Mutating a minibinder against a DUF6924 domain-containing protein

The target is a DUF6924 domain-containing protein from Tessaracoccus aquimaris.

Target sequence: MSEDIPLPEISSEIPPFIRTWFDDDQAWQSLLRDLAHQHLDQDFDTEYVTIIDDPAYQGMSAGDIIAKALAEAPETGLRWDYCLIADQRAMSAAEFPVLAAPVDAHRHSFRVFARDVAEVVLPIGVGATGWEQYANLDENGVMIPLNRQPPTEL

Starting binder sequence: SSEFLREFKEEFKELAENPSAFDKPKKRFKELSEEELREILASDEDFEELADLFREAARKYVGNFPISMFFILALRYLLKEKEKFLASQ

Predicted starting complex, target first:
Amino acid sequence: MSEDIPLPEISSEIPPFIRTWFDDDQAWQSLLRDLAHQHLDQDFDTEYVTIIDDPAYQGMSAGDIIAKALAEAPETGLRWDYCLIADQRAMSAAEFPVLAAPVDAHRHSFRVFARDVAEVVLPIGVGATGWEQYANLDENGVMIPLNRQPPTEL
Amino acid sequence: SSEFLREFKEEFKELAENPSAFDKPKKRFKELSEEELREILASDEDFEELADLFREAARKYVGNFPISMFFILALRYLLKEKEKFLASQ
């Protein structure tokens, strides 16, 4: 009763990255470019999300997507506990603020610029951070990255 | 565990305590032979010890890119290789 869906300690699955707005392919390709070659060490495999680029998702909300995933989940449960959604807002704003949506409705959602997605997904995936560490948001609800926050002045 | 494994673990334990240079440890890690990698993967206890070392280092440096990201990406690689190793048993 303490948690609805626990975060996995280590998962062999990576989170889904779901396109829900299909009216602007140029924006989508630019978003993918920002998502791909971030500040990662190119000497390692850097594929860290599962891209879902299927028009059947056009216009679906986070709630719609999560309800669909729970309904289709195997008896062992869903293998991921959050998803990333590239919706109209993400593709219409500078730097492509993608929605990070937790399956657990008691946890906050937040936006993250496409260039910063790896800084959320990779640490969570190995248990180096928890969801609560991504609560420092700007006035638009976009995550301020942990390693890019301004130093605290005394 | 073997002398290789002990020295390998100690090398990265020292890096995690004093991360003054990452180029040499990255190269050492990438140059693992198939035999050396097999030694890392063969013992669940040794593998888990190494994985925990990397995870703890990633947590310690979680605001200091690129230090934390090296340990995160290296751990992710090792976990994928361990999965392949177990599937091939």
């Amino acid at each position: 009763m303490s948690e609805d869906i626990p975060l996995p300690e280590i998962s062999s699955e990576i989170p889904p990255f779901i396109r829900t707005w299909f009216d602007d392919d140029q924006a989508w390709q630019s978003l993918l470019r920002d998502l791909a070659h971030q500040h990662l060490d190119q000497d390692f495999d850097t594929e860290y999300v599962t891209i879902i680029d299927d028009p059947a998702y056009q216009g679906m909300s986070a709630g719609d997507i999560i309800a669909k995933a729970l309904a289709e989940a195997p008896e062992t449960g869903l293998r991921w506990d959050y998803c990333l959604i590239a919706d109209q807002r993400a593709m219409s704003a500078a730097e492509f603020p993608v929605l990070a949506a937790p399956v657990d409705a008691h946890r906050h959602s937040f936006r993250v610029f496409a260039r910063d997605v790896a800084e959320v997904v990779l640490p969570i995936g190995v248990g180096a951070t928890g969801w609560e560490q991504y609560a420092n948001l700007d006035e638009n609800g976009v995550m301020i990255p942990l390693n890019r926050q301004p130093p605290t002045e005394l | 565990s073997s002398e290789f494994l002990r020295e390998f673990k100690e090398e990265f334990k020292e890096l995690a305590e004093n991360p003054s240079a990452f180029d040499k440890p990255k190269k050492r890690f990438k140059e693992l032979s198939e035999e050396e990698l097999r030694e890392i993967l063969a013992s669940d206890e040794d593998f888990e010890e190494l994985a925990d070392l990397f995870r703890e280092a990633a947590r310690k440096y979680v605001g200091n890119f690129p230090i934390s990201m090296f340990f995160i990406l290296a751990l992710r690689y090792l976990l994928k290789e361990k999965e392949k190793f177990l599937a091939s048993q």

Every structure and binding outcome described here is computed, not measured.

Step 1 is F65Y, in the binder's fifth helix, where F65 rests against target E119. The predicted interaction with the target is preserved. Y65 keeps E119, adds packing and a backbone hydrogen bond with target H39, and the pose shifts. The extra hydroxyl seems tolerated but brings no net benefit, so F65 stays.

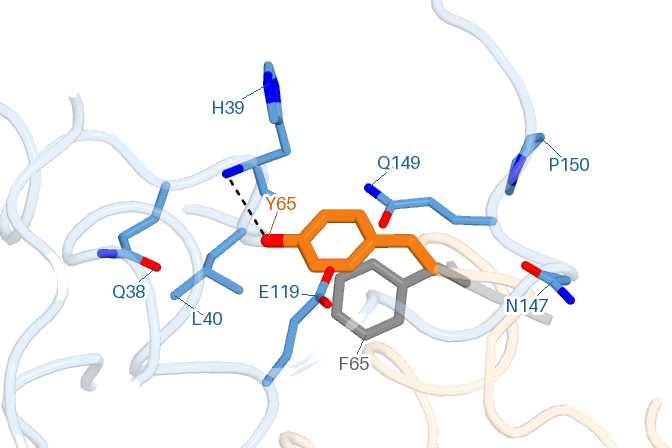
F65Y near target H39 and E119, with the old side chain in gray, the new one in orange and target residues in blue. The close-ups each come from a single predicted structure, whose polar contacts are dashed; the discussion ignores those that don't recur across predictions.

Step 2 is M69Y, one turn along, where the methionine packs against target L40 and L122. Introducing it keeps the predicted affinity. Y69 holds L40 and trades L122 for a hydrogen bond to the backbone of target E119, perhaps an even exchange. M69 stays.

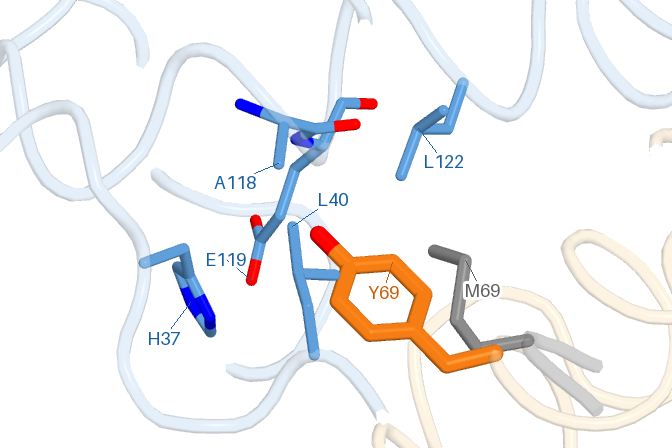
M69Y with target L40, E119 and L122.

Step 3 is K30R, in the second helix, where the lysine lies against target D43 and forms a salt bridge with it. The computed effect on binding is neutral. R30 only grazes D43, which suggests that this bridge contributes little. K30 stays.

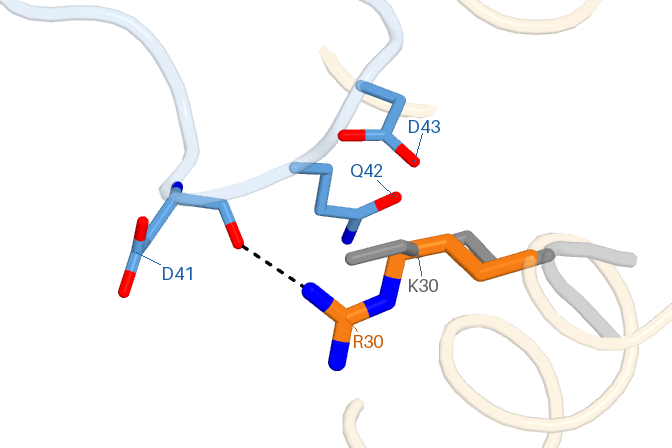
K30R beside target D41, Q42 and D43.

Step 4 is F70L, at a fifth-helix ring that meets target F44. Against the best design so far, the predicted outcome is a wash. L70 has no lasting target contact, but binder Y77 now packs against F44 and may compensate. F70 stays.

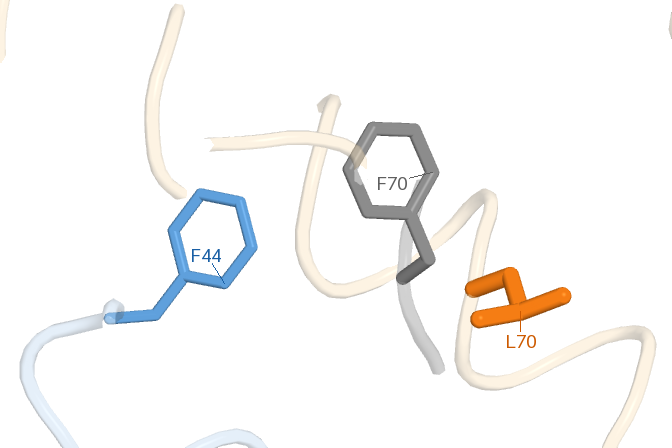
F70L and target F44.

Step 5 is L79V, further along that helix, where the leucine touches target I10. Modelled binding moves neither up nor down. The pose shifts and the shorter valine still reaches I10, so either aliphatic side chain appears adequate. L79 stays.

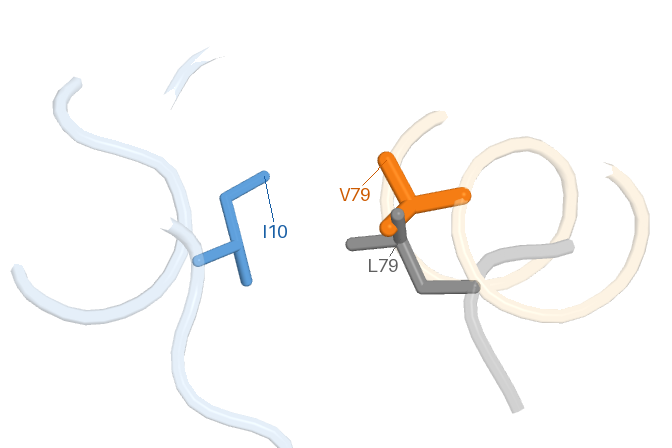
L79V and target I10.

Step 6 is E83R, at a fifth-helix glutamate with no consistent target contact. In this variant, the predicted interaction is strengthened. R83 forms a salt bridge with target E13, while binder L73 loses target D41 and binder L79 loses target I10. Replacing a negative charge with a long, positive side chain likely suits this acidic loop. E83R is carried forward.

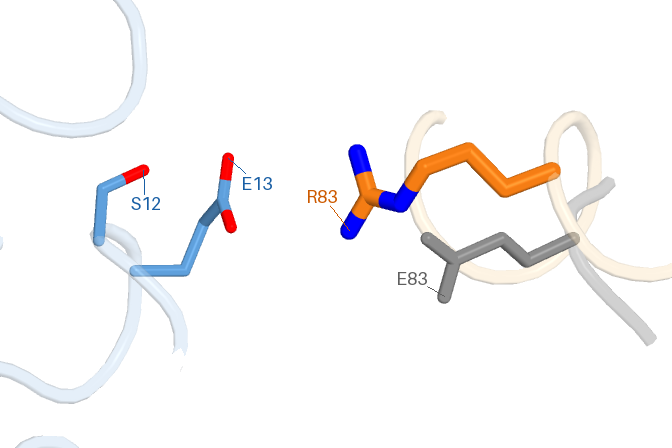
E83R near target S12 and E13.

Step 7 is V62I+G63R, in the loop before the fifth helix. V62 only brushes target T129 and L146, and G63 is just within reach of target L146 and N147. Introducing the pair raises the predicted affinity. I62 packs against target P123 and L146, while R63 hydrogen bonds to the L146 backbone and lies along N147. Binder R59 also gains a backbone hydrogen bond to target A128, and binder L79 meets target V126. The larger side chains probably close a gap, though this step cannot divide the credit. Both are carried forward.

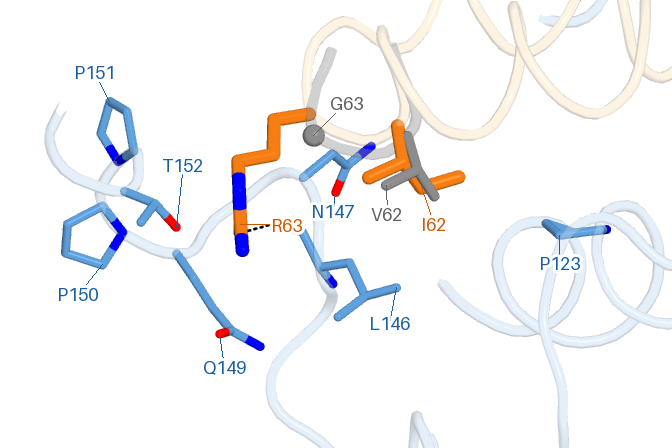
V62I+G63R with target P123, L146 and N147.

Step 8 is L73W+K80A, both in the fifth helix. L73 sits against target F44 and L122, and K80 pairs with target D45. The predicted effect on binding is detrimental. W73 keeps F44 but loses L122, A80 makes no stable contact, and binder A74 comes away from F44. The bridge from binder K30 to target D41 and the bond from binder R59 to target A128 also go. Tryptophan may be too bulky, the missing charge may matter, or both. Neither mutation is kept.

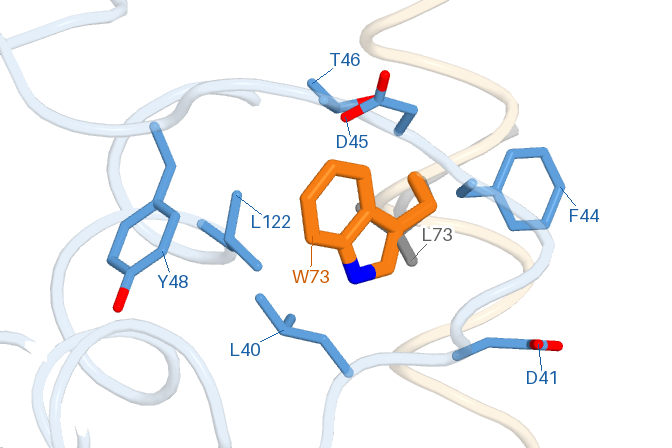
L73W, from L73W+K80A, among target residues including F44, D45 and L122.

Step 9 is R59Q, in the fourth helix. R59 hydrogen bonds to the backbone of target G127 and A128 and packs against A128. The computed outcome, relative to the best design so far, is a wash. Q59 retains the G127 bond and the A128 packing, suggesting that a neutral hydrogen bond donor can serve here. R59 stays.

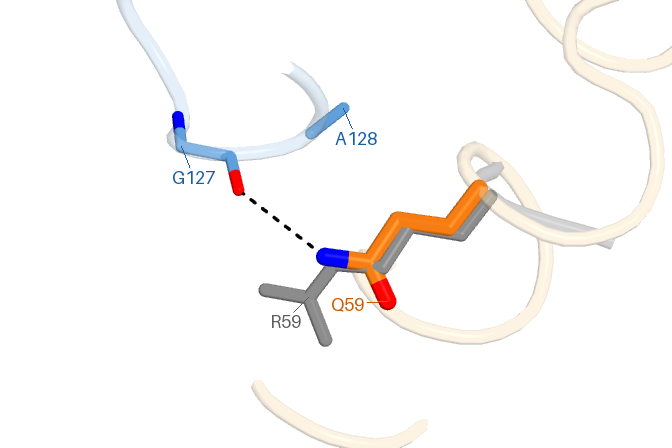
R59Q near target G127 and A128, with the old binder laid onto the new pose.

Step 10 is K30S. By now the lysine bridges target D41 and D43 and packs against D43 and F44. Per the model, binding moves neither up nor down. S30 hardly reaches D43, while binder R63 picks up target Q149 and P150, and other contacts come and go. As with K30R, the bridges appear dispensable, possibly because water competes for these charges. K30 stays.

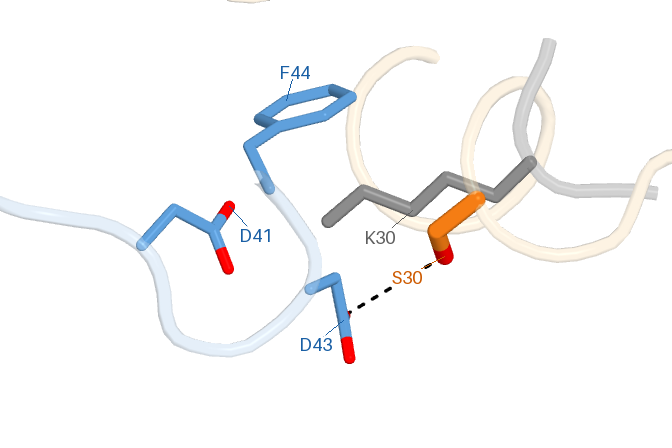
K30S with target D41, D43 and F44.

Step 11 is K26E, at a second-helix lysine that forms a salt bridge with target D41. The modelled interaction is preserved. E26 packs against target D41 and F44 despite bringing a like charge close to D41. That tolerance again suggests that charge pairing by this helix matters little. K26 stays.

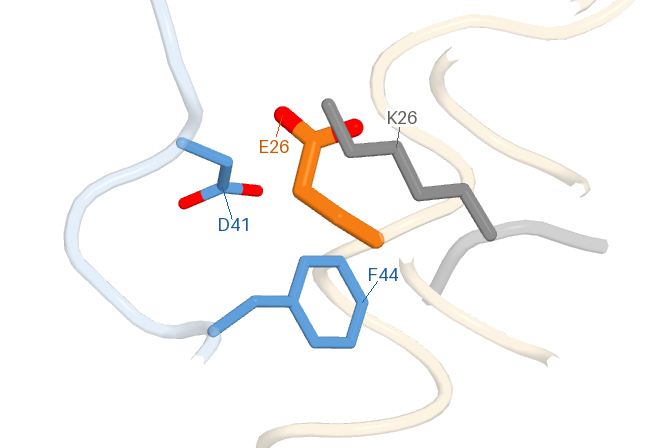
K26E with target D41 and F44.

Step 12 is K80R, at the lysine paired with target D45. Introducing it leaves the predicted affinity about the same. R80 keeps D45 and also bridges to target E13. Binder R83 already pairs with E13 in the best design so far, which may be why another partner adds little. K80 stays.

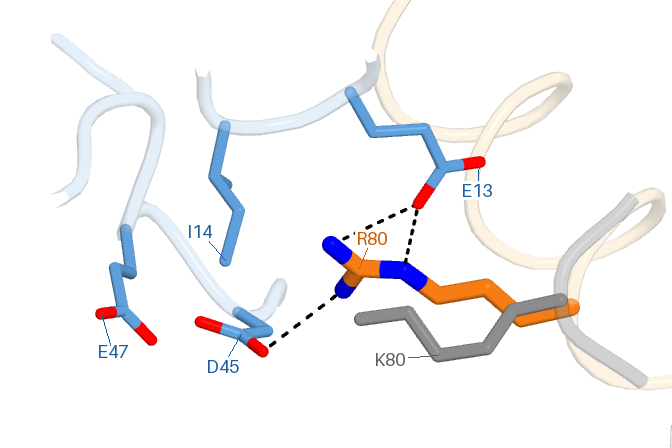
K80R near target E13, D45 and E47.

Step 13 is F12I, in the first helix, where F12 has no regular contact with the target. The predicted effect on binding is favorable. I12 has none either; elsewhere, binder L73 gains target L40 and binder K26 loses its bridge to target D41. The contacts do not readily explain the gain, though altered packing within the binder might. F12I is carried forward.

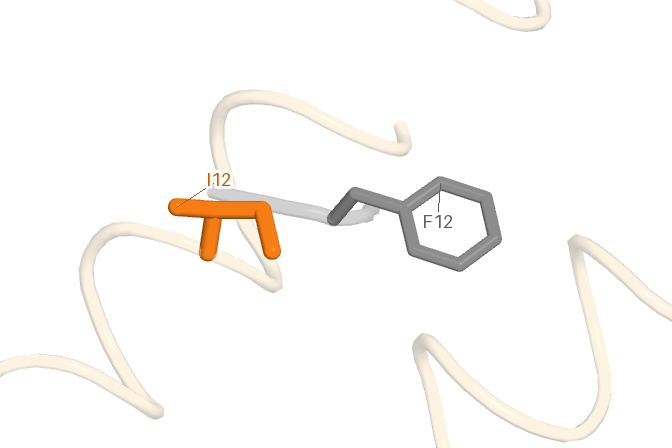
F12I, with no target residue close enough to be drawn.

Step 14 is Y77I, at a fifth-helix tyrosine that only skims target F44. Against the best design so far, the predicted outcome is a loss. I77 does pack against F44, as does binder K26, while binder K30 loses its bridge to target D41. That bridge seemed dispensable earlier, so the contacts leave the loss unexplained. Y77 stays.

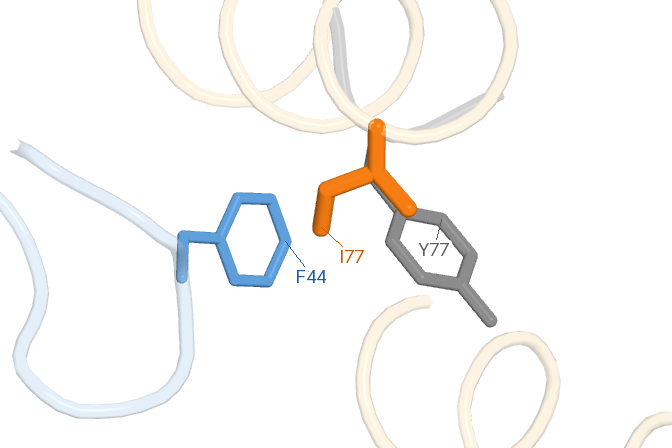
Y77I and target F44.

Step 15 is L75D, where the fifth-helix leucine packs against target V126. Modelled binding moves downward. D75 scarcely reaches V126, and binder R55 and R59 lose their hydrogen bonds to the backbone of target V126 and A128, respectively. A short, charged side chain probably fits poorly against the nonpolar valine and unsettles the neighboring bonds. L75 stays.

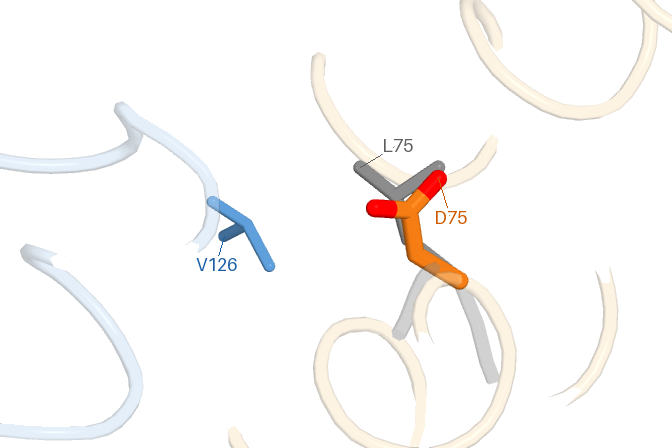
L75D and target V126.

Step 16 is I72T, in the same helix, where the isoleucine packs against target L122, P123 and V126. In this variant, the predicted interaction is greatly weakened. T72 keeps L122 and V126 but loses P123. Threonine is branched like isoleucine but smaller and polar, so it likely underfills this hydrophobic patch and places a hydroxyl against it. I72 stays.

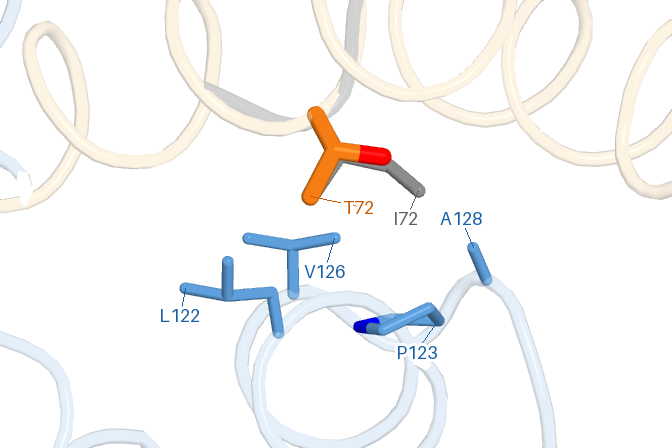
I72T with target L122, P123 and V126.

Step 17 is R63S, at the loop arginine, which now hydrogen bonds to the backbone of target L146 and P150. Introducing it lowers the predicted affinity. S63 makes only glancing contact with target L146 and N147, and binder L73 loses target L40. Serine is probably too short to reach those backbone groups, which supports a role for R63 in the earlier gain from V62I+G63R. R63 stays.

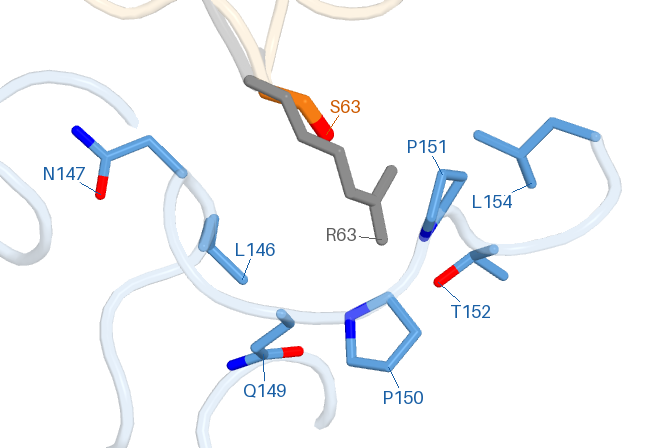
R63S near target L146, N147 and P150.

The best design overall is F12I+V62I+G63R+E83R. It is predicted to bind far better than the starting design, and its modelled interface is a confident one.

Final binder sequence: SSEFLREFKEEIKELAENPSAFDKPKKRFKELSEEELREILASDEDFEELADLFREAARKYIRNFPISMFFILALRYLLKEKRKFLASQ

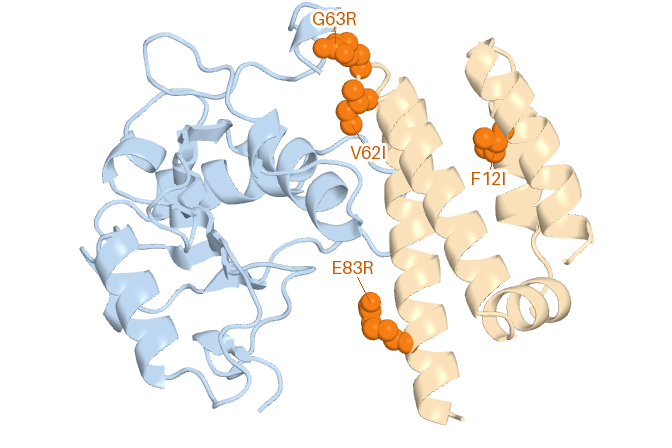
The final complex, with the target in pale blue, the binder in pale orange and the side chains that differ from the start as orange spheres.

The predictions favor a hydrophobic face on the binder's fifth helix, laid against target L40, F44, L122, P123 and V126. Binder I72 matters most among the positions tested, and L75 also calls for a nonpolar side chain. M69 and L73 complete the patch, with F29, F70 and A74 against target F44. Positions 65, 69, 70 and 79 each tolerate another aromatic or aliphatic residue.

Around that face, the predictions favor long polar side chains that reach the target's backbone: binder R63 to target L146 and P150, with I62 packing alongside, and arginine or glutamine at binder position 59 to target G127. Binder R55 and R76 make similar bonds but are untested. Positive charge is favored at binder position 83, facing target E13, and lysine or arginine serves equally at position 80, facing target D45. The charges at binder positions 26 and 30 appear to matter little, while isoleucine is preferred to phenylalanine at position 12, away from the interface.

The changes to avoid, on these predictions, are small polar or charged residues at binder positions 72 and 75, a short side chain at 63, isoleucine at 77, and the combination L73W+K80A.